# Nanobody mutations against a PSP1 C-terminal domain

The target is a PSP1 C-terminal domain-containing protein from Planctomycetaceae.

Target sequence: MIALVRYGVIPEVARCEVPESLAIQRGDRVVIQTHRGLVLGTVLDQVKVSPEPGESGPPAPSSTVVRLATADDERGEQDLKSEAAAAFAEWNERIHSWKLDLQLIDLEWTLDRGKQVLYVLNDRGPDCTTLALRAAAAGLGVIEVQPVSSEGVVTLPSGGGGGCGSCGSGH

Starting nanobody, numbered sequentially along the chain: QVQLQESGGGLVQAGGSLRLSCAASGSTVSINSVTWYRQAPGKQREWVATMLSNGRTYYASSVEGRFTLSRDNAKNTVYLQMNSLKPEDTAVYYCNLHKGISNYWGQGTQVTVSS

Predicted starting complex, target first:
Amino acid sequence: MIALVRYGVIPEVARCEVPESLAIQRGDRVVIQTHRGLVLGTVLDQVKVSPEPGESGPPAPSSTVVRLATADDERGEQDLKSEAAAAFAEWNERIHSWKLDLQLIDLEWTLDRGKQVLYVLNDRGPDCTTLALRAAAAGLGVIEVQPVSSEGVVTLPSGGGGGCGSCGSGH
Amino acid sequence: QVQLQESGGGLVQAGGSLRLSCAASGSTVSINSVTWYRQAPGKQREWVATMLSNGRTYYASSVEGRFTLSRDNAKNTVYLQMNSLKPEDTAVYYCNLHKGISNYWGQGTQVTVSS
């Protein structure tokens, strides 16, 4: 059983494997394990996996539903959003001081605090890699720089660049 | 430079308790938020618990009800009280300190729970 789960402040949809012991339905709030780490999301739908290995089978999920969200998880997400909002000005100051031509529009933490995702306008692609490298060099940990447009997150073509987490992640 | 030191690990029987400490040193260091992770051999690092800067705590389902975070601001230290330990809790435990946009890691402390 595969769940479609919407997550992130700039929303994306993850295909998540659902454990057999777990019953979920549309609208449920769940904790999912993604390539970014643990995040809180909303179940949009459940999809049956094709019973036969046919040409049209959906791709294997790369994420997993861990459990139903608790009230503590929801409060934790709100607290992390507050911390991210407080960090917004500090990140803008760093981007400016590093002379990067990026417009930061939002940011968030994963629930496990393993990763900070910085959302930037997508026409600033060359400086995304530089931001991630400078943050690492300054000891600010691993960040993912995610380009966005008016239509949502942008998946950049696979290319030589790399270093922009979500730009090159996945494969 | 901020230095983190985990302590309190060791060998304990199943059902027993340990208290881990994560202490930060450095002039004027204050702990804003702390996350504990653990990593057993051959497994991915697993999130355990987080205390946010406002003091709110939340826990992985595998430790809920058994583990409790607390802090002592005077000592600039966060504690992870681990009760009702199981062999599955055997791992190296790491603390990760966040201060603003900066984060810091300790070197880890081994916890071994015998059956």

All structures and binding changes described here are computed predictions, and none has been checked by measurement.

1. Is combining S33E and S102V in the nanobody beneficial, detrimental or neutral? Detrimental, by prediction. In the parent sequence, CDR1 residue Ser33 hydrogen-bonds to target Arg113, while Ser102 in CDR3 only grazes target Leu140. The candidate cannot be placed reliably on the target. Glutamate might pair with Arg113, but target Glu83 is also near and could repel it. Neither mutation can be blamed separately.

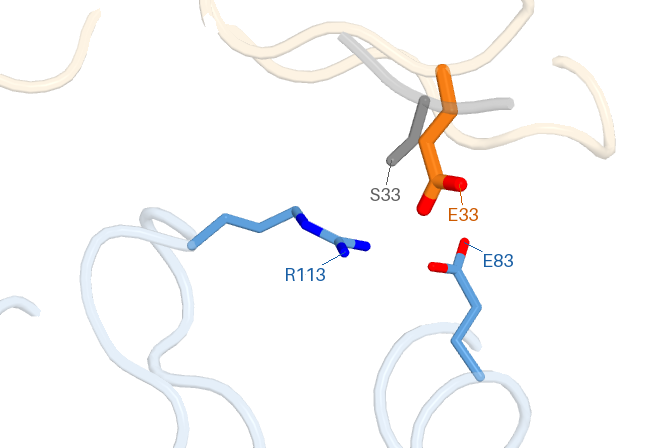
S33E is overlaid on the parent's pose near Glu83 and Arg113, with the old side chain gray, the new one orange and target residues blue. Each close-up shows one of several predicted models, with close polar atoms joined by dashes; the text counts only contacts that most of the models share.

2. Does N54Y do anything to binding at all? Yes, it is predicted to weaken it. The nanobody's Asn54, in CDR2, hydrogen-bonds to Asp79 on a target helix. With tyrosine, no dependable binding arrangement emerges, perhaps because the ring is too large for a spot suited to a short polar group.

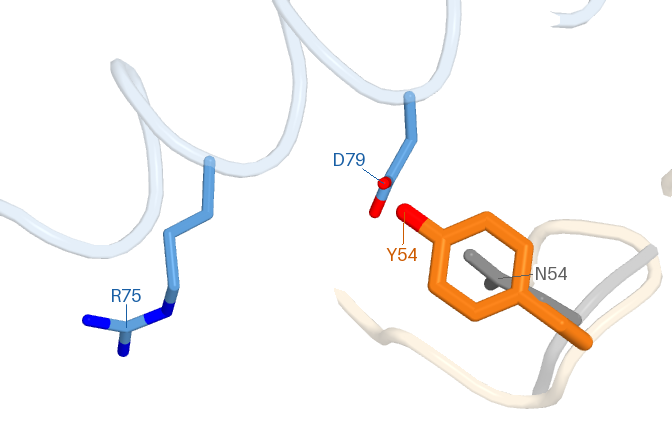
N54Y is overlaid on the parent's pose beside target Arg75 and Asp79.

3. Do Y58H and N103S together leave binding intact? No, they are expected to impair it. Tyr58 in CDR2 rests against target Gly76 and Leu111 and hydrogen-bonds to the Leu111 backbone, while Asn103 in CDR3 bonds to the backbone of target Leu140. Both replacements are shorter and might not reach these partners, but the candidate's placement is too uncertain to tell.

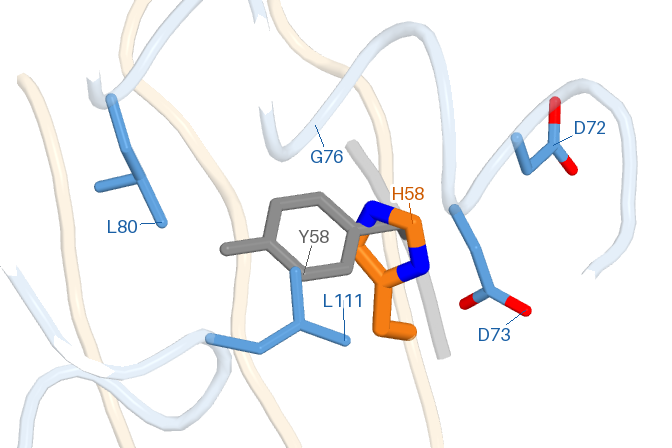
Y58H is shown with target Asp72, Asp73, Gly76, Leu80 and Leu111.

4. Could N54S with N103S weaken the interaction? Unlikely; the pair is predicted to strengthen it greatly. Ser54 keeps the hydrogen bond to target Asp79, while Ser103 gives up the bond to Leu140 and only brushes that target loop. Elsewhere, nanobody Leu52 gains contact with target Gly76 and Ser61 bonds to target Arg67, although framework Tyr37 loses its bond to the target's Gly114 backbone. Smaller side chains may let the nanobody settle better, though the credit cannot be divided. Since N103S is tolerated here, suspicion in candidate 3 shifts toward Y58H. Both serines enter the parent sequence.

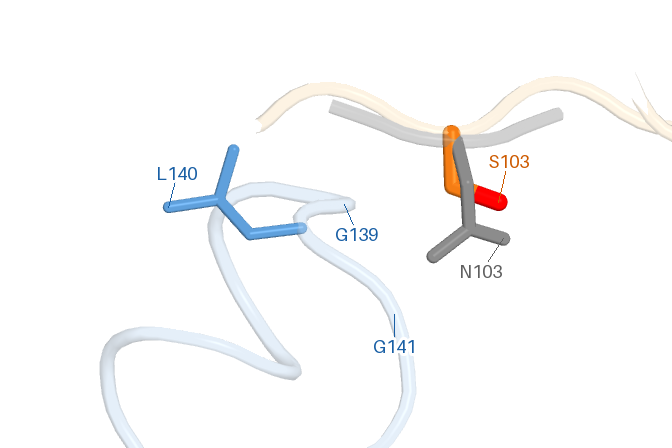
N103S is shown beside target Gly139, Leu140 and Gly141.

5. Would you call L52F beneficial, detrimental or neutral? Beneficial, according to the prediction. Phe52 in CDR2 lies against the same target residues as leucine did: Gly76, Asp79 and Leu80. Its broad ring probably covers this helix face more fully. Nearby, nanobody Tyr58 trades its hydrogen bond to the target's Leu111 backbone for one to Asp73, Ser53 gains a backbone bond to target Glu83, and Ser54 lets go of Asp79. L52F is carried forward.

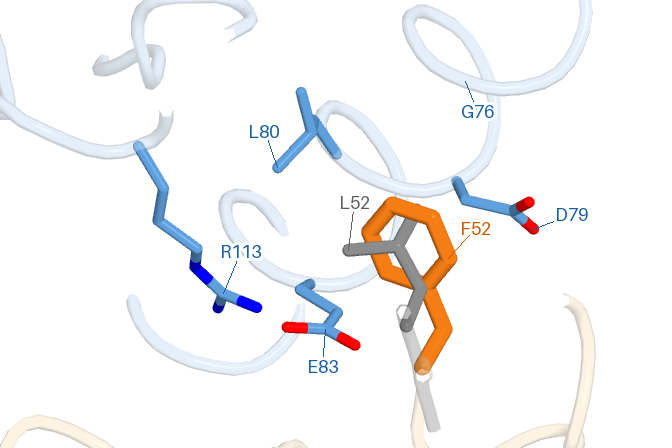
L52F is shown with target Gly76, Asp79, Leu80, Glu83 and Arg113.

6. Does S102D have any effect on binding? Yes, it is predicted to weaken it sharply. Nanobody Ser102 only skims target Leu140, and aspartate finds no lasting partner. The nanobody shifts, and its Arg56 loses packing against target Arg75 and Asp79, while its Tyr58 leaves Leu111. An added negative charge may be unwelcome near this largely acidic surface, though the local contacts do not explain so large a loss. The parent sequence stands.

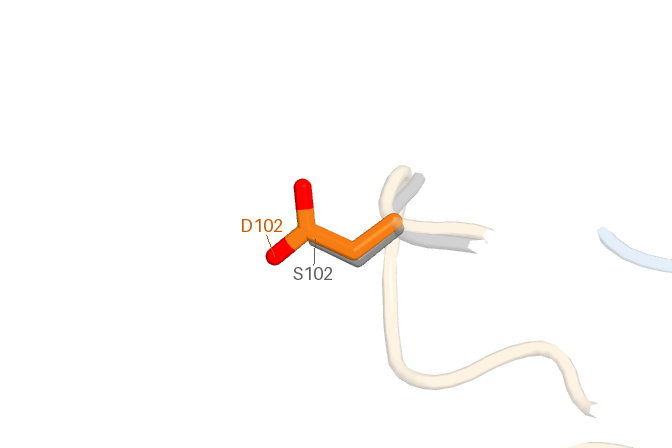
S102D is shown with the parent overlaid on the new pose and no target residue close enough to draw.

7. Does binding survive S33Y together with F52Y? No, it is expected to suffer badly. Nanobody Ser33 now hydrogen-bonds to both Glu83 and Arg113 of the target, and Phe52 covers the neighboring helix face. The candidate yields no trustworthy complex. A ring at position 33 could crowd those partners, and a hydroxyl at 52 could be awkward to bury; either or both may be responsible.

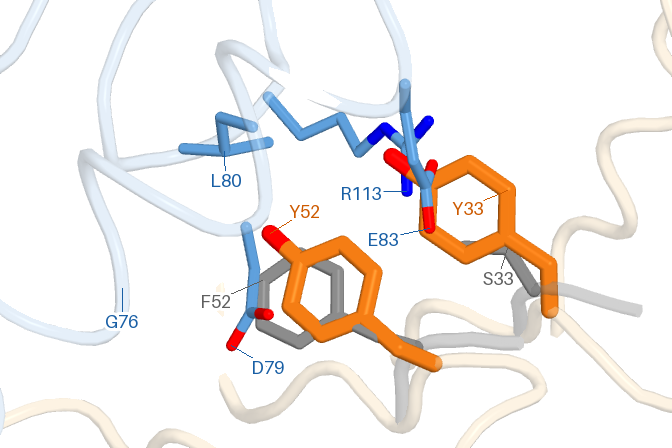
S33Y and F52Y are overlaid on the parent's pose among target Gly76, Asp79, Leu80, Glu83 and Arg113.

8. Could R56K weaken the interaction? Yes, it likely weakens it greatly. Arg56 in CDR2 forms a salt bridge with target Asp79 and lies against target Arg75 despite their like charges. Lysine keeps the charge, yet the modelled placement becomes unreliable. This suggests that arginine's reach and flat, hydrogen-bonding tip matter too.

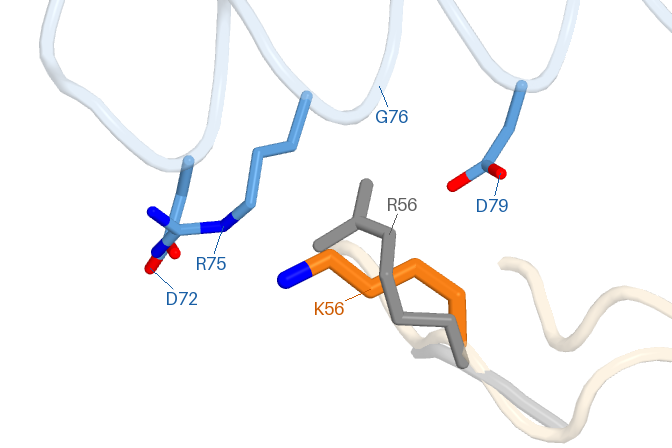
R56K is overlaid on the parent's pose near target Asp72, Arg75, Gly76 and Asp79.

9. Is I101K beneficial, detrimental or neutral? Strongly detrimental, as modelled. Ile101 in CDR3 nestles against target Ala87, Glu90, Trp91 and Leu140, and its backbone hydrogen-bonds to Glu90. No convincing arrangement is found with lysine. Despite the nearby glutamate, this patch seems to call for a nonpolar side chain.

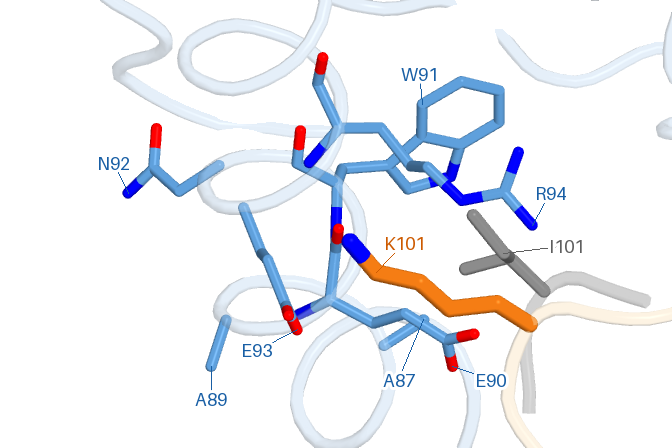
I101K is overlaid on the parent's pose near target Ala87, Glu90, Trp91 and Arg94.

10. Does R56P change binding at all? Yes, a large loss is predicted. Proline cannot reproduce the salt bridge from nanobody Arg56 to target Asp79, and its rigid backbone may distort CDR2. Where this candidate would sit remains unresolved.

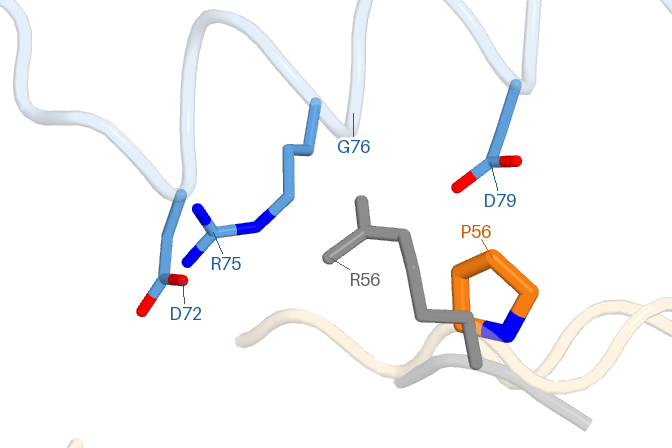
R56P is overlaid on the parent's pose beside target Asp72, Arg75, Gly76 and Asp79.

11. Does H98E leave binding intact? No, it is expected to impair it severely. His98 in CDR3 leans on target Trp109 and Arg113. Glutamate offers a possible charge partner for the arginine, but the candidate finds no credible fit. Losing a ring beside the tryptophan plausibly costs more than the charge can repay.

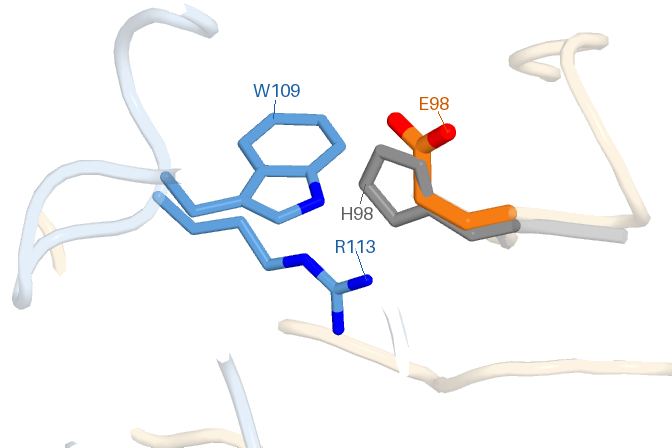
H98E is overlaid on the parent's pose with target Trp109 and Arg113.

12. Could Y58I with I101V weaken the interaction? Yes, the pair likely does. Nanobody Ile58 still touches target Asp72, Asp73 and Leu111, but loses the Gly76 contact and the hydrogen bond to Asp73. Val101 keeps target Glu90 and Trp91 and gains Arg94, but no longer reaches Ala87 or Leu140. Nanobody Arg56 also loses its salt bridge to Asp79, although Ser54 bonds there again. The smaller side chains may underfill their sites, and neither is kept.

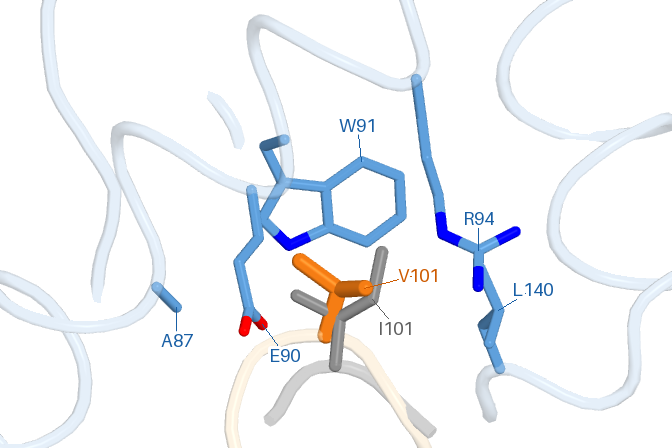
I101V is shown with target Ala87, Glu90, Trp91, Arg94 and Leu140.

13. Is pairing S33T with G100T beneficial, detrimental or neutral? The prediction is beneficial. Nanobody Thr33 keeps the hydrogen bond to target Glu83, drops the one to Arg113, and presses against both residues. In CDR3, Thr100 reaches target Ala87, where glycine only grazed Glu90. Nanobody Thr35 now hydrogen-bonds to Arg113, and both it and Thr50 lie against that arginine. Some contacts go, including Phe52's with target Gly76. Modest added bulk may tighten the fit, though neither mutation is isolated. Both join the parent sequence.

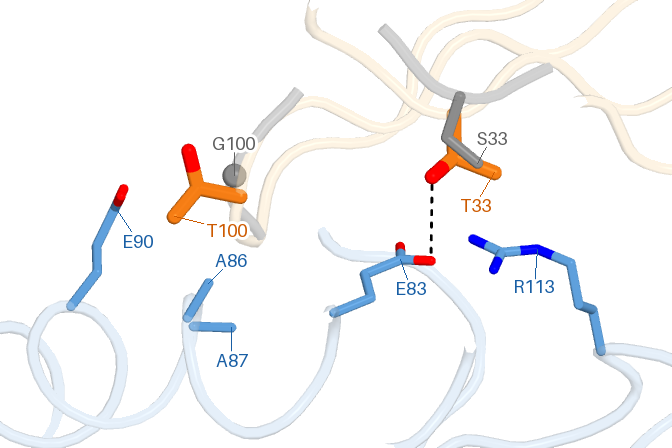
S33T and G100T are shown with target Glu83, Ala86, Ala87, Glu90 and Arg113.

14. Do R56P and T100G together do anything to binding? Yes, they are predicted to weaken it greatly. Nanobody Pro56 touches target Asp72 and Arg75 but has no salt bridge to Asp79, and Gly100 gives up target Ala87. Nanobody Thr35 and Tyr37 lose their bonds to Arg113, while Trp47 and Thr50 gain bonds to the target's Asp112 backbone. Given candidate 10, proline probably explains much of the loss.

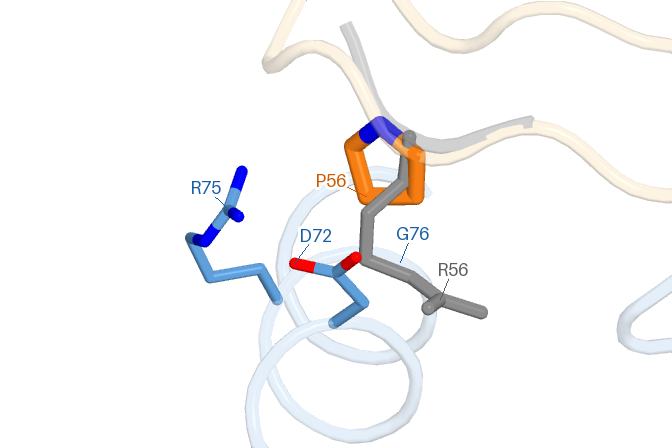
R56P is shown near target Asp72, Arg75 and Gly76, with the parent overlaid on the new pose.

15. Does T50I leave binding intact? No, severe impairment is expected. Thr50 in CDR2 lies against target Arg113, and isoleucine does the same, so the contacts do not explain the result. A larger side chain without a hydroxyl may suit these polar surroundings poorly.

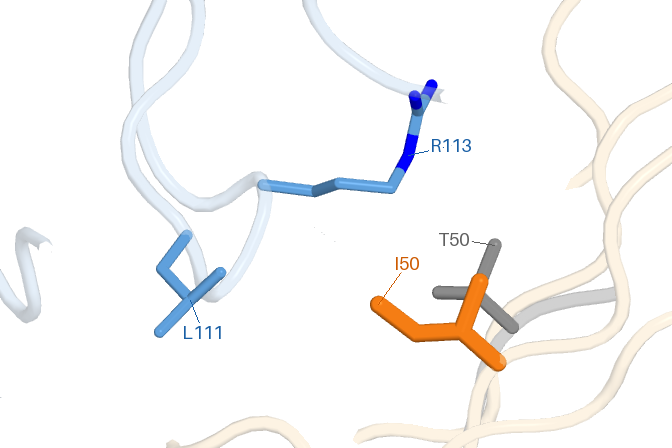
T50I is shown beside target Leu111 and Arg113.

16. Could F52N weaken the interaction? Yes, it likely weakens it considerably. Nanobody Phe52 covers target Asp79 and Leu80, whereas the asparagine candidate cannot be positioned with any certainty. A small polar group probably cannot replace that nonpolar surface, consistent with the earlier gain from leucine to phenylalanine.

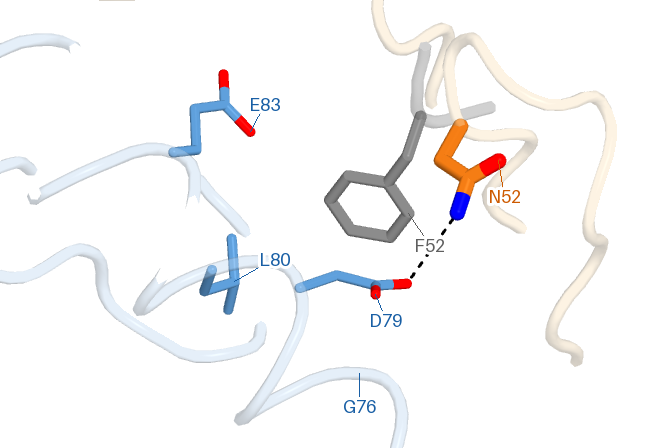
F52N is overlaid on the parent's pose near target Gly76, Asp79, Leu80 and Glu83.

The best design is candidate 13, carrying S33T, L52F, N54S, G100T and N103S. Its modelled interface is confident, and it is predicted to bind far better than the starting nanobody.

Final sequence: QVQLQESGGGLVQAGGSLRLSCAASGSTVSINTVTWYRQAPGKQREWVATMFSSGRTYYASSVEGRFTLSRDNAKNTVYLQMNSLKPEDTAVYYCNLHKTISSYWGQGTQVTVSS

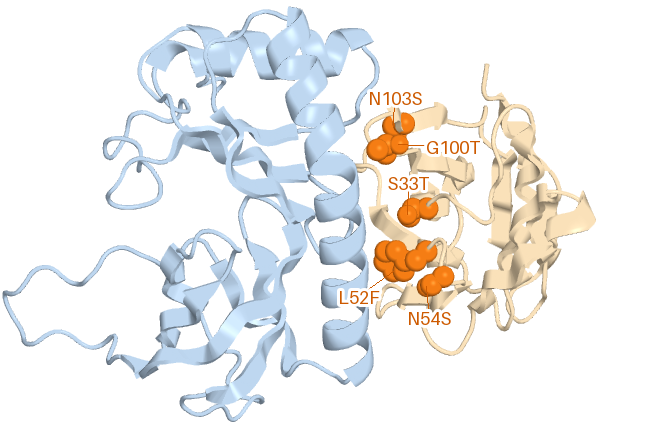
The final complex shows the target in pale blue, the nanobody in pale orange and the side chains changed from the start as orange spheres.

Against the target helix running from Asp72 to Glu83, the predictions favor phenylalanine at nanobody position 52, arginine at 56 to pair with Asp79, and probably tyrosine at 58 to span Asp73 and Leu111. Around target Arg113, they favor small hydroxyl-bearing residues, as in nanobody Thr33 and Thr50, with His98 against target Trp109. The target's Trp91 and Leu140 patch suits nonpolar Ile101. Serines at nanobody positions 54 and 103 are favored as a pair, as are threonines at 33 and 100.

The predictions argue against acidic residues at nanobody positions 98 and 102, lysine at 56 or 101, proline at 56, asparagine at 52, tyrosine at 54 and isoleucine at 50. Glutamate or tyrosine at 33 also looks unpromising, though each appears only alongside another mutation. Throughout, the modelled fit seems to depend on side-chain shape as well as charge.